# Mutating a minibinder against a restriction enzyme domain protein

The target is a Type I restriction enzyme R protein N-terminal domain-containing protein from Bacteroidota.

Target sequence: MQWFKTRELKGKQEVFDPLRKKYVSLTPEEEVRQLTLHHLIEELNYPAGLIAVEYSLRLHELVKRCDIVVFSPETKPVMIVECKSRHITINQAVLDQATRYNISLQVKYLLLTNGLKQYIILMSDESYPYSFLDSIPDYQTLLNEKN

Starting binder: MIKKITLKEMKKIYKEIKKKYKDDPLLLSIAKKLKKRVIKKTGKNLDSPAYLSKNESRFLNYLLKFR

Here is the predicted structure of the unmutated complex.
């Protein structure tokens, strides 16, 4: 799998996304997304075929796009990943947005990143405060984590 | 792992957390809520202990592990 293939159309940079199989605008947020996908797949052994980008879900009366969803081999959602540009501070509002997506998906893990800071959160049945992990688990560890 | 804490101890630890995580508004926001929960549990008495939930203890341990 090749990463970071770029092209330019009339001064507008694009990057090939090997998961969506198309060129997309190379925004600051997309840069973080591509780096994050590369890390998950090439360094942490996440299967590319079990990752959805711009995953559509129904939230109330609206169809919303969740940034990245990681699935188990049984095709159950296990992680939501939210990527922001490095200019966006990861704060409570970013976390709240991601937890609203989790109403529908019921994943065990949440990854929030802006490329400078990252937060791995174990979504448990217990309420506040959430459990934070020290690092992004590799895919095998992600699946073997106790529920 | 800290399972109980006095208000005095929590204020001291929170001062350290504010310094260490000055550029981390997410963790500071959550830590501030933890301090408020401890204040509530102690009845604002500096020497009264508050017993932390499992999640509260894990979060406090997480913050202090990166000291």
């Amino acid at each position: 799998m090749q990463w970071f293939k770029t092209r330019e159309l009339k001064g507008k940079q694009e990057v090939f996304d090997p998961l969506r199989k198309k060129y997309v605008s190379l925004t600051p947020e997309e840069e973080v997304r591509q780096l994050t996908l590369h890390h998950l797949i090439e360094e942490l052994n996440y299967p590319a075929g079990l990752i959805a980008v711009e995953y559509s879900l129904r939230l109330h009366e609206l169809v919303k796009r969740c940034d990245i969803v990681v699935f188990s081999p049984e095709t159950k959602p296990v992680m939501i990943v939210e990527c922001k540009s490095r200019h966006i501070t990861i704060n409570q509002a970013v976390l709240d947005q991601a937890t609203r997506y989790n109403i529908s998906l019921q994943v065990k893990y949440l990854l929030l990143t802006n490329g400078l800071k990252q937060y791995i959160i174990l979504m448990s049945d217990e309420s506040y405060p959430y459990s934070f992990l020290d690092s992004i688990p590799d895919y095998q560890t992600l699946l073997n984590e106790k529920n | 792992m800290i399972k109980k804490i006095t208000l005095k101890e929590m204020k001291k630890i929170y001062k350290e957390i504010k310094k260490k995580y000055k550029d981390d508004p997410l963790l500071l926001s959550i830590a501030k809520k933890l301090k408020k929960r401890v204040i509530k549990k102690t009845g604002k008495n500096l020497d009264s202990p508050a017993y932390l939930s499992k999640n509260e203890s894990r979060f406090l341990n997480y913050l202090l592990k990166f000291r």

Every structure and binding outcome here is predicted from a model of the interface, not measured.

## Helix 2 and the target's nonpolar patch

Are the binder mutations L26T, S29Y and K33F tolerated without loss of predicted affinity? No, it falls far below that of the starting design, which serves as the reference until a mutant improves on it. In the reference, binder L26 nestles among target I90, N91, L95, Y119 and F132, while binder S29 grazes target Q92 and binder K33 rests on target Y128. The mutant cannot be placed reliably on the target. A small, polar threonine may cover this largely nonpolar patch poorly, though either new aromatic ring could also interfere.

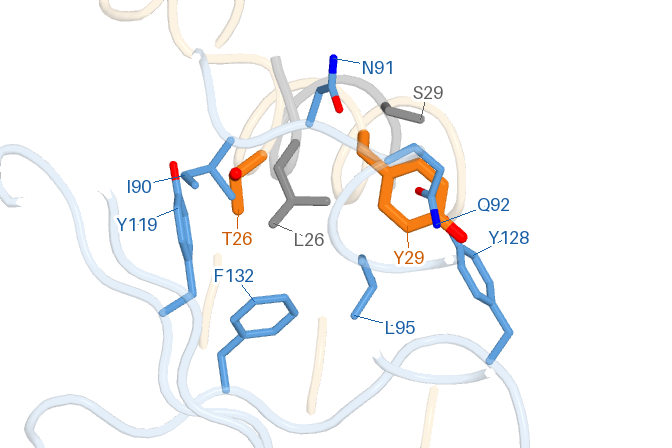
Binder L26T and S29Y, overlaid on the reference pose near target Q92, L95 and F132, with old side chains in gray, new ones in orange and target residues in blue. Only one of the repeated predictions is pictured each time, with dashes for its possible hydrogen bonds; only those that persist from model to model count as bonds in the text.

Would a mutant with L26H and N55Y be expected to bind more weakly than the reference, or more strongly? Far more weakly, and no dependable binding mode emerges. Histidine brings a polar ring to the nonpolar site of binder L26. On helix 3, binder N55 had hydrogen-bonded to target E126 and the backbone of target P129, a geometry that the much longer tyrosine is unlikely to reproduce.

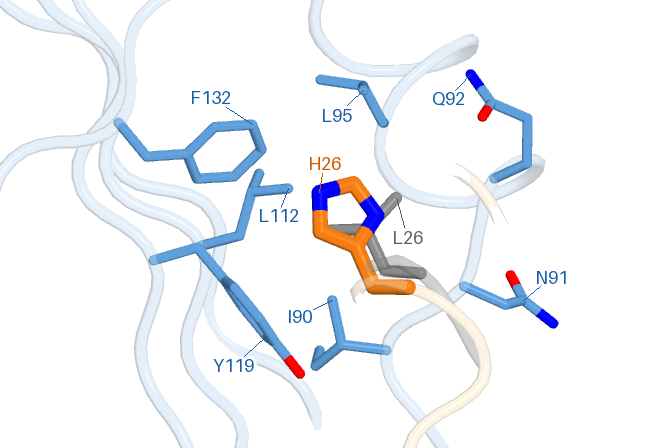
Binder L26H, overlaid on the reference pose among target I90, L95, Y119 and F132.

Does pairing I30T with N55S sacrifice binding strength? Yes, a great deal is predicted to go. Binder I30 lies against the rings of target Y128 and F132, where threonine would offer less nonpolar surface. Serine may be too short for the hydrogen bonds of binder N55. Both ideas rest on the old contacts, since the mutant's placement is uncertain.

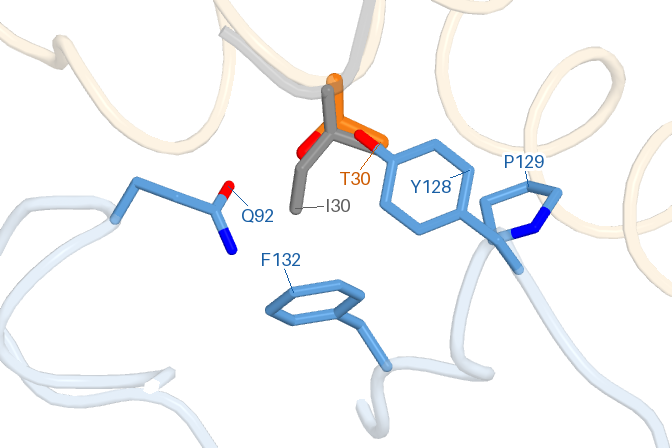
Binder I30T, overlaid on the reference pose beside target Y128, P129 and F132.

Can the binder take L26M, N55S and K65R without losing affinity? No, modelled affinity drops sharply, leaving no convincing complex. Each mutation looks mild: methionine stays nonpolar, serine stays polar, and arginine keeps the charge that pairs binder K65 with target D134. Side-chain shape and reach may therefore matter as much as chemical class.

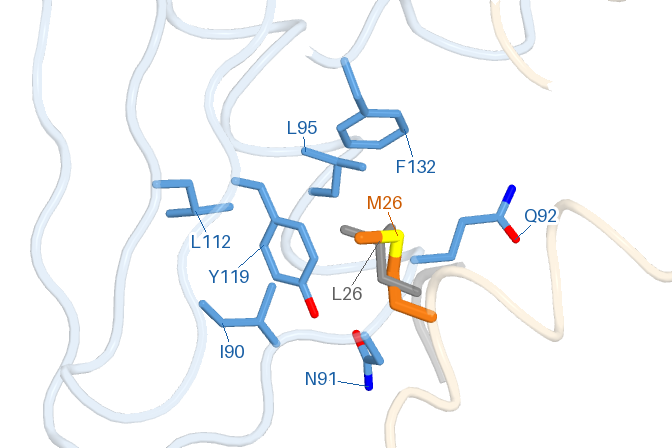
Binder L26M among target I90, L95, Y119 and F132.

Would the L27K and K54R mutant bind more weakly or more strongly? Probably neither: predicted binding is roughly equal, and the reference stays. The binder does, however, sit differently. Binder L27 had touched target Y119 and F132, whereas the new lysine forms a salt bridge with target E31, leans on target L35 and lies near the like charge of target R86. Binder K54 had only brushed target E126, and the arginine finds no lasting partner. Because the pose changes, this is no evidence that lysine suits the original site.

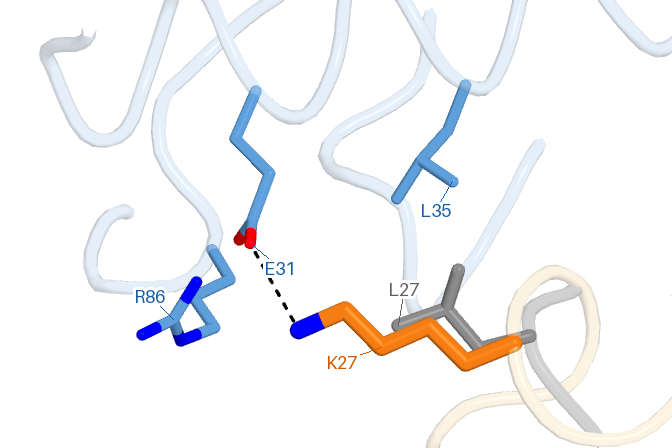
Binder L27K near target E31, L35 and R86, with the old binder overlaid on the new pose.

## Helix 3 and the target strand around F132

Do L46D and F59N sacrifice binding strength? No, predicted strength improves greatly, and this mutant becomes the reference, carrying both mutations forward. Binder F59 had rested on target P129 and F132. The asparagine instead hydrogen-bonds to the backbone of target Y130 and F132 and lies against target S131. Binder N55 and R58 also gain contact with that serine, and binder Y62 reaches target L133, although N55 no longer packs against target E126.

An asparagine amide can both donate and accept hydrogen bonds, which suits the exposed backbone of a strand. That is a plausible source of the gain, since binder loop position 46 has no steady contact before or after, but neither mutation is tested alone.

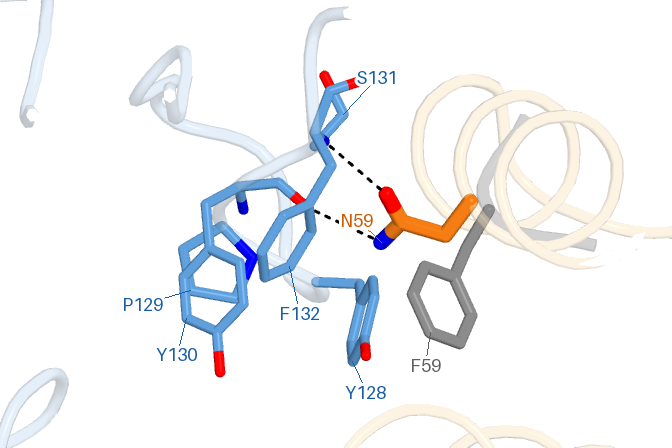
Binder F59N beside target Y130, S131 and F132.

## The helices around target Y119 and Y128

Are L26F and R37K tolerated without loss of affinity? No, the computed loss is large. Phenylalanine keeps all the neighbours of binder L26 and adds target L112, and lysine touches target Y128 as binder R37 did. Nearby, however, binder P25 loses contact with target N91, and binder S29 loses its hydrogen bond to target Q92. The larger ring may push the start of helix 2 out of place, so an extra contact need not mean a better fit.

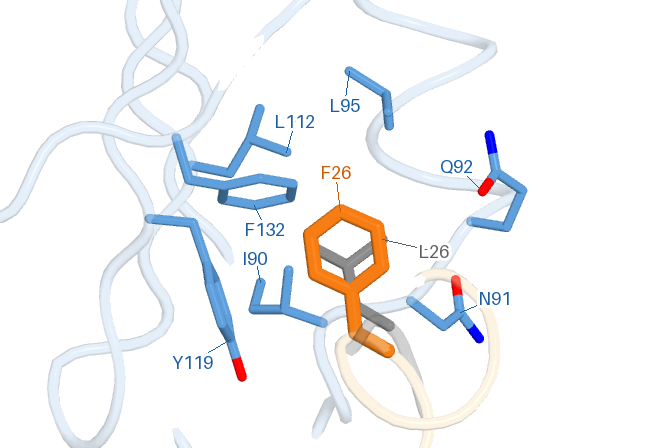
Binder L26F among target N91, Q92, L112, Y119 and F132.

Would L26V, L27V and I30L make binding weaker or stronger? Much weaker, the prediction says. Binder V26 fails to reach target Q92 and L95, and binder V27 gives up the leucine's contacts with target Y119 and F132. Binder L30 keeps target F132 while trading target Y130 for Y128. Binder D24, P25 and E56 also lose packing contacts. Valine seems too short for this patch, and it is also less suited to a helix than leucine.

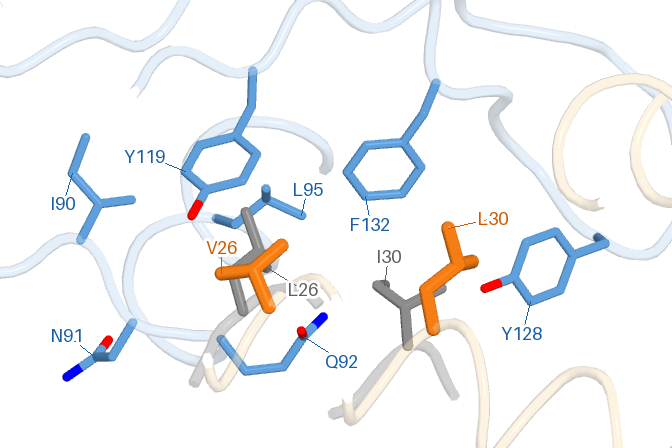
Binder L26V and I30L with target L95, Y119, Y128 and F132.

Does the combination of R37P, N55R and R58P cost binding strength? Yes, the predicted cost is heavy, and the mutant finds no clear position on the target. In the reference, binder N55 hydrogen-bonds to target S124, E126 and the backbone of Y128, a network that a long arginine probably cannot keep. The prolines replace arginines that touch target Y128 and S131, and may distort both helices because proline lacks a backbone hydrogen-bond donor.

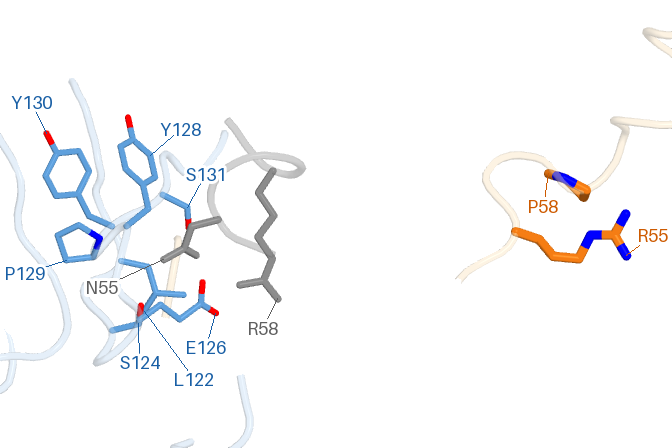
Binder N55R and R58P, overlaid on the reference pose near target S124, E126, Y128 and S131.

Does the binder tolerate D24V, K33H and N55A with its affinity intact? No, expected affinity is far lower, with no trustworthy pose. Binder D24, in the loop before helix 2, forms a salt bridge with target K117 and a hydrogen bond with target Y119, and valine can make neither. Alanine likewise removes the side-chain hydrogen bonds of binder N55. Binder K33 only skims the target, so the other two mutations seem likelier causes.

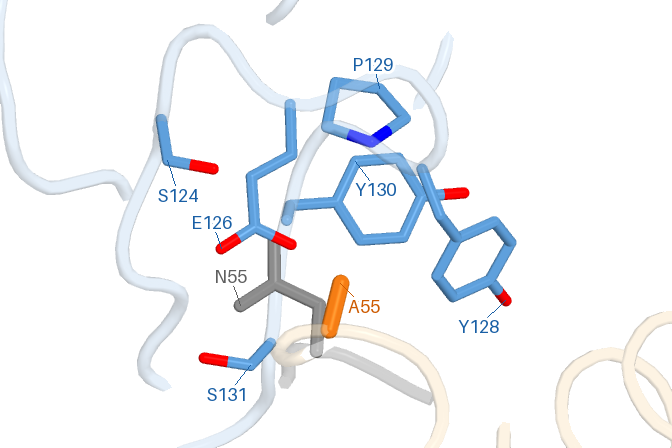
Binder N55A, overlaid on the reference pose beside target S124, E126 and Y128.

Would a mutant with I30L, E56W and R58V bind more weakly than the reference, or more strongly? More strongly, by prediction, and it becomes the reference with all three mutations kept. Binder L30 touches target Y128 and F132, where isoleucine touched Y130 and F132. Binder W56 and V58 keep their predecessors' partners, target Y128 and S131 respectively. Binder N55 shifts its packing and gains a hydrogen bond to target S131, while binder R37 leaves target Y128.

Leucine and tryptophan may give that tyrosine ring a better nonpolar surround, but the gain belongs to the set. I30L also appears in the unsuccessful mutant with two valines, so it does not guarantee improvement.

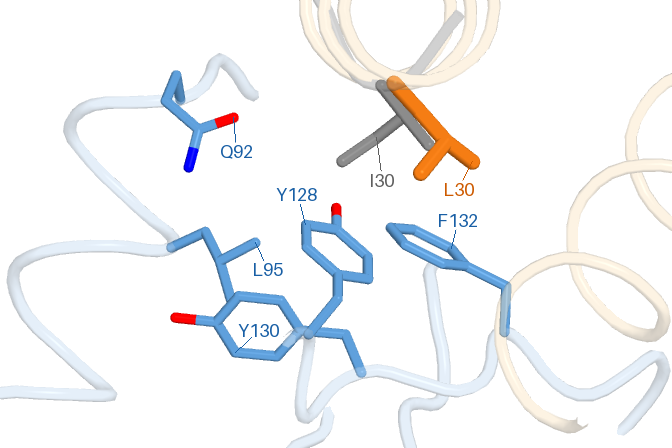
Binder I30L beside target Y128, Y130 and F132.

Do D23F, L26N and N55D sacrifice binding strength? Yes, modelled binding is far weaker, and the complex is poorly defined. Binder D23 bonds to target K117 through its own backbone, which phenylalanine could in principle still do. Asparagine, though, puts a polar amide in the nonpolar seat of binder L26. Aspartate lacks the side-chain donor of binder N55 and brings a negative charge close to target E126, so either of these two mutations could be damaging.

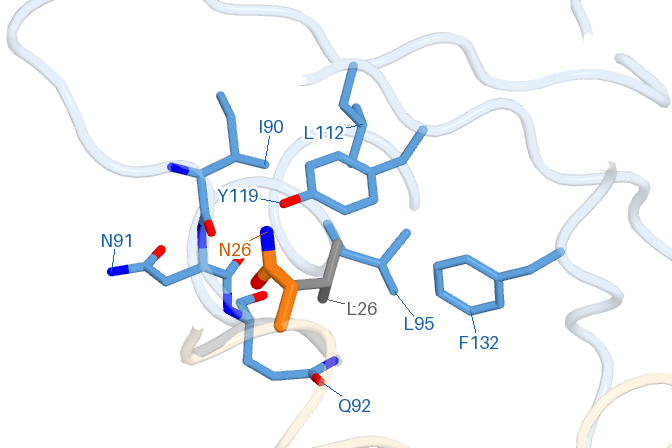
Binder L26N, overlaid on the reference pose among target I90, L95, Y119 and F132.

## The flanks of the interface

Are L26A, L30I and Y62M tolerated without loss of affinity? No, predicted affinity falls steeply, and no reliable pose remains. Alanine removes most of the side chain of binder L26, and methionine replaces the ring that binder Y62 lays against target F132 and L133. L30I restores a residue present in earlier references, so the other two mutations are the more natural suspects.

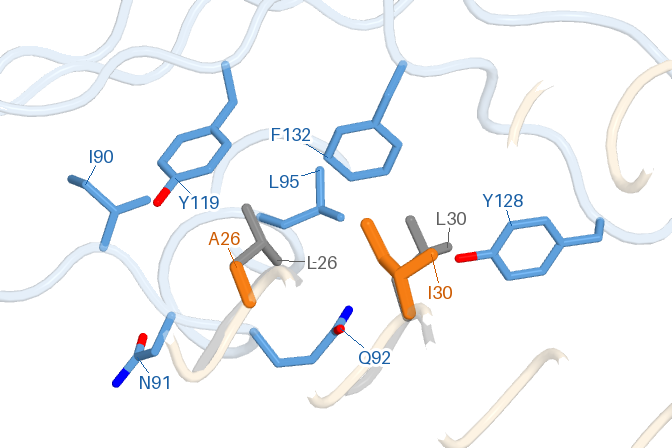
Binder L26A and L30I, overlaid on the reference pose near target L95, Y119, Y128 and F132.

Would S29N with Y62I weaken binding or strengthen it? It is predicted to weaken it greatly, leaving the binder's placement in doubt. Binder S29 hydrogen-bonds to target Q92, and asparagine may be too long to do the same. Isoleucine lacks the broad, flat face that binder Y62 presents to target F132 and L133. The two effects cannot be separated here.

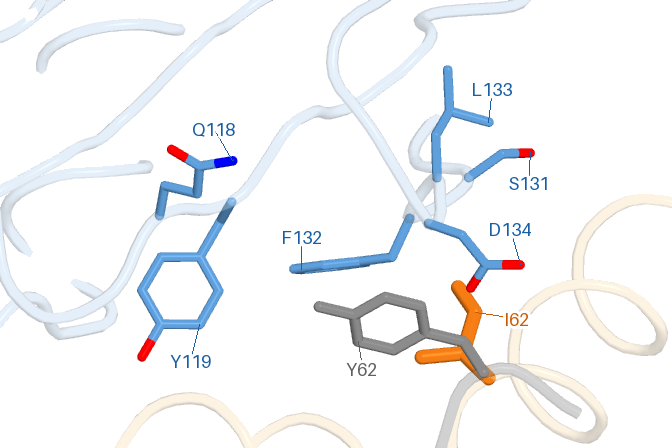
Binder Y62I, overlaid on the reference pose beside target F132, L133 and D134.

Do K22P and W56E give up binding strength? Yes, by a wide computed margin. Binder position 22 has no lasting target contact with either residue, and the restored glutamate still touches target Y128. The lost contacts lie elsewhere: binder D24 and L27 stop packing against target Y119, and L27 also leaves target F132. Proline may reshape the loop leading into helix 2, so this result does not isolate the value of the tryptophan.

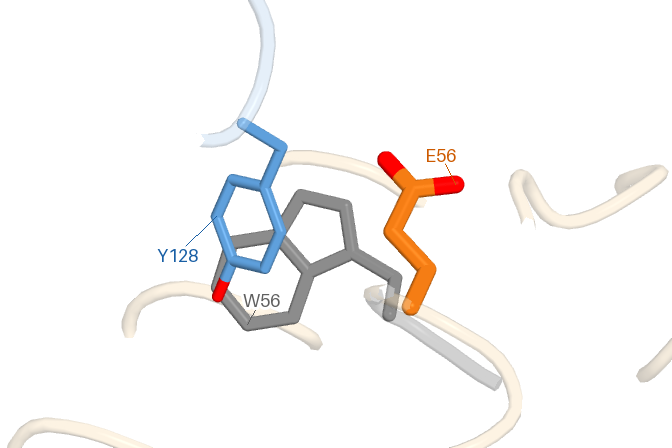
Binder W56E beside target Y128.

Can D23V, S29A and Y62K be made without losing affinity? No, a large loss is predicted, and the mutant has no well-defined pose. Valine could keep the backbone bond from binder D23 to target K117, but alanine cannot make the side-chain bond from binder S29 to target Q92. Lysine puts a flexible, charged chain where binder Y62 covers target F132 and L133. Every replacement of that tyrosine fares badly, which suggests that its ring matters, although other mutations always accompany it.

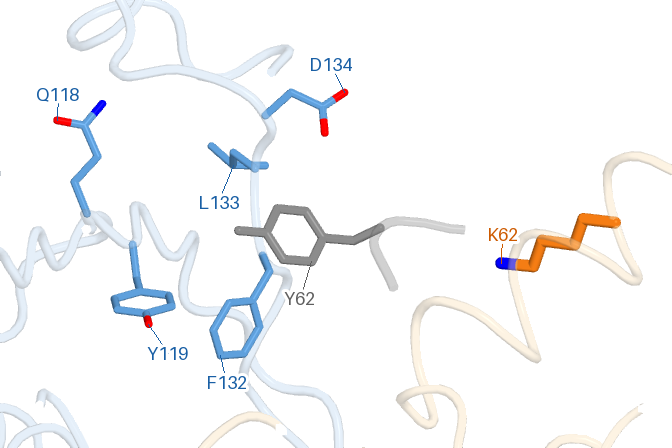
Binder Y62K, overlaid on the reference pose near target Y119, F132, L133 and D134.

## The whole interface

The best design carries I30L, L46D, E56W, R58V and F59N. It is predicted to bind far better than the starting design, and its interface is modelled with confidence.

Final binder: MIKKITLKEMKKIYKEIKKKYKDDPLLLSLAKKLKKRVIKKTGKNDDSPAYLSKNWSVNLNYLLKFR

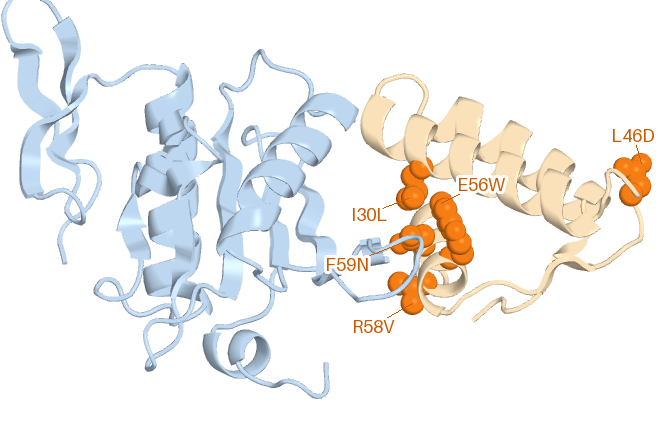
The final complex, with the target in pale blue, the binder in pale orange and the side chains that differ from the start as orange spheres.

What does this target want from a binder? On helix 2, the predictions favor leucines at binder positions 26, 27 and 30, covering the patch formed by target I90, L95, Y119, Y128 and F132. At its rim, binder D24 pairs with target K117, and binder S29 and K33 hydrogen-bond to target Q92.

On helix 3, they favor compact amides: binder N55 for the target loop around S124 and E126, and binder N59 for the backbone of target Y130 and F132. Around these, binder W56 lies on target Y128, binder V58 on target S131, and binder Y62 on target F132 and L133.

The predictions go against shrinking, enlarging or adding polarity to binder L26, replacing binder N55 or Y62, and putting proline in or just before the contacting helices. Since every mutant combines several mutations, these preferences are inferred from patterns across the mutants.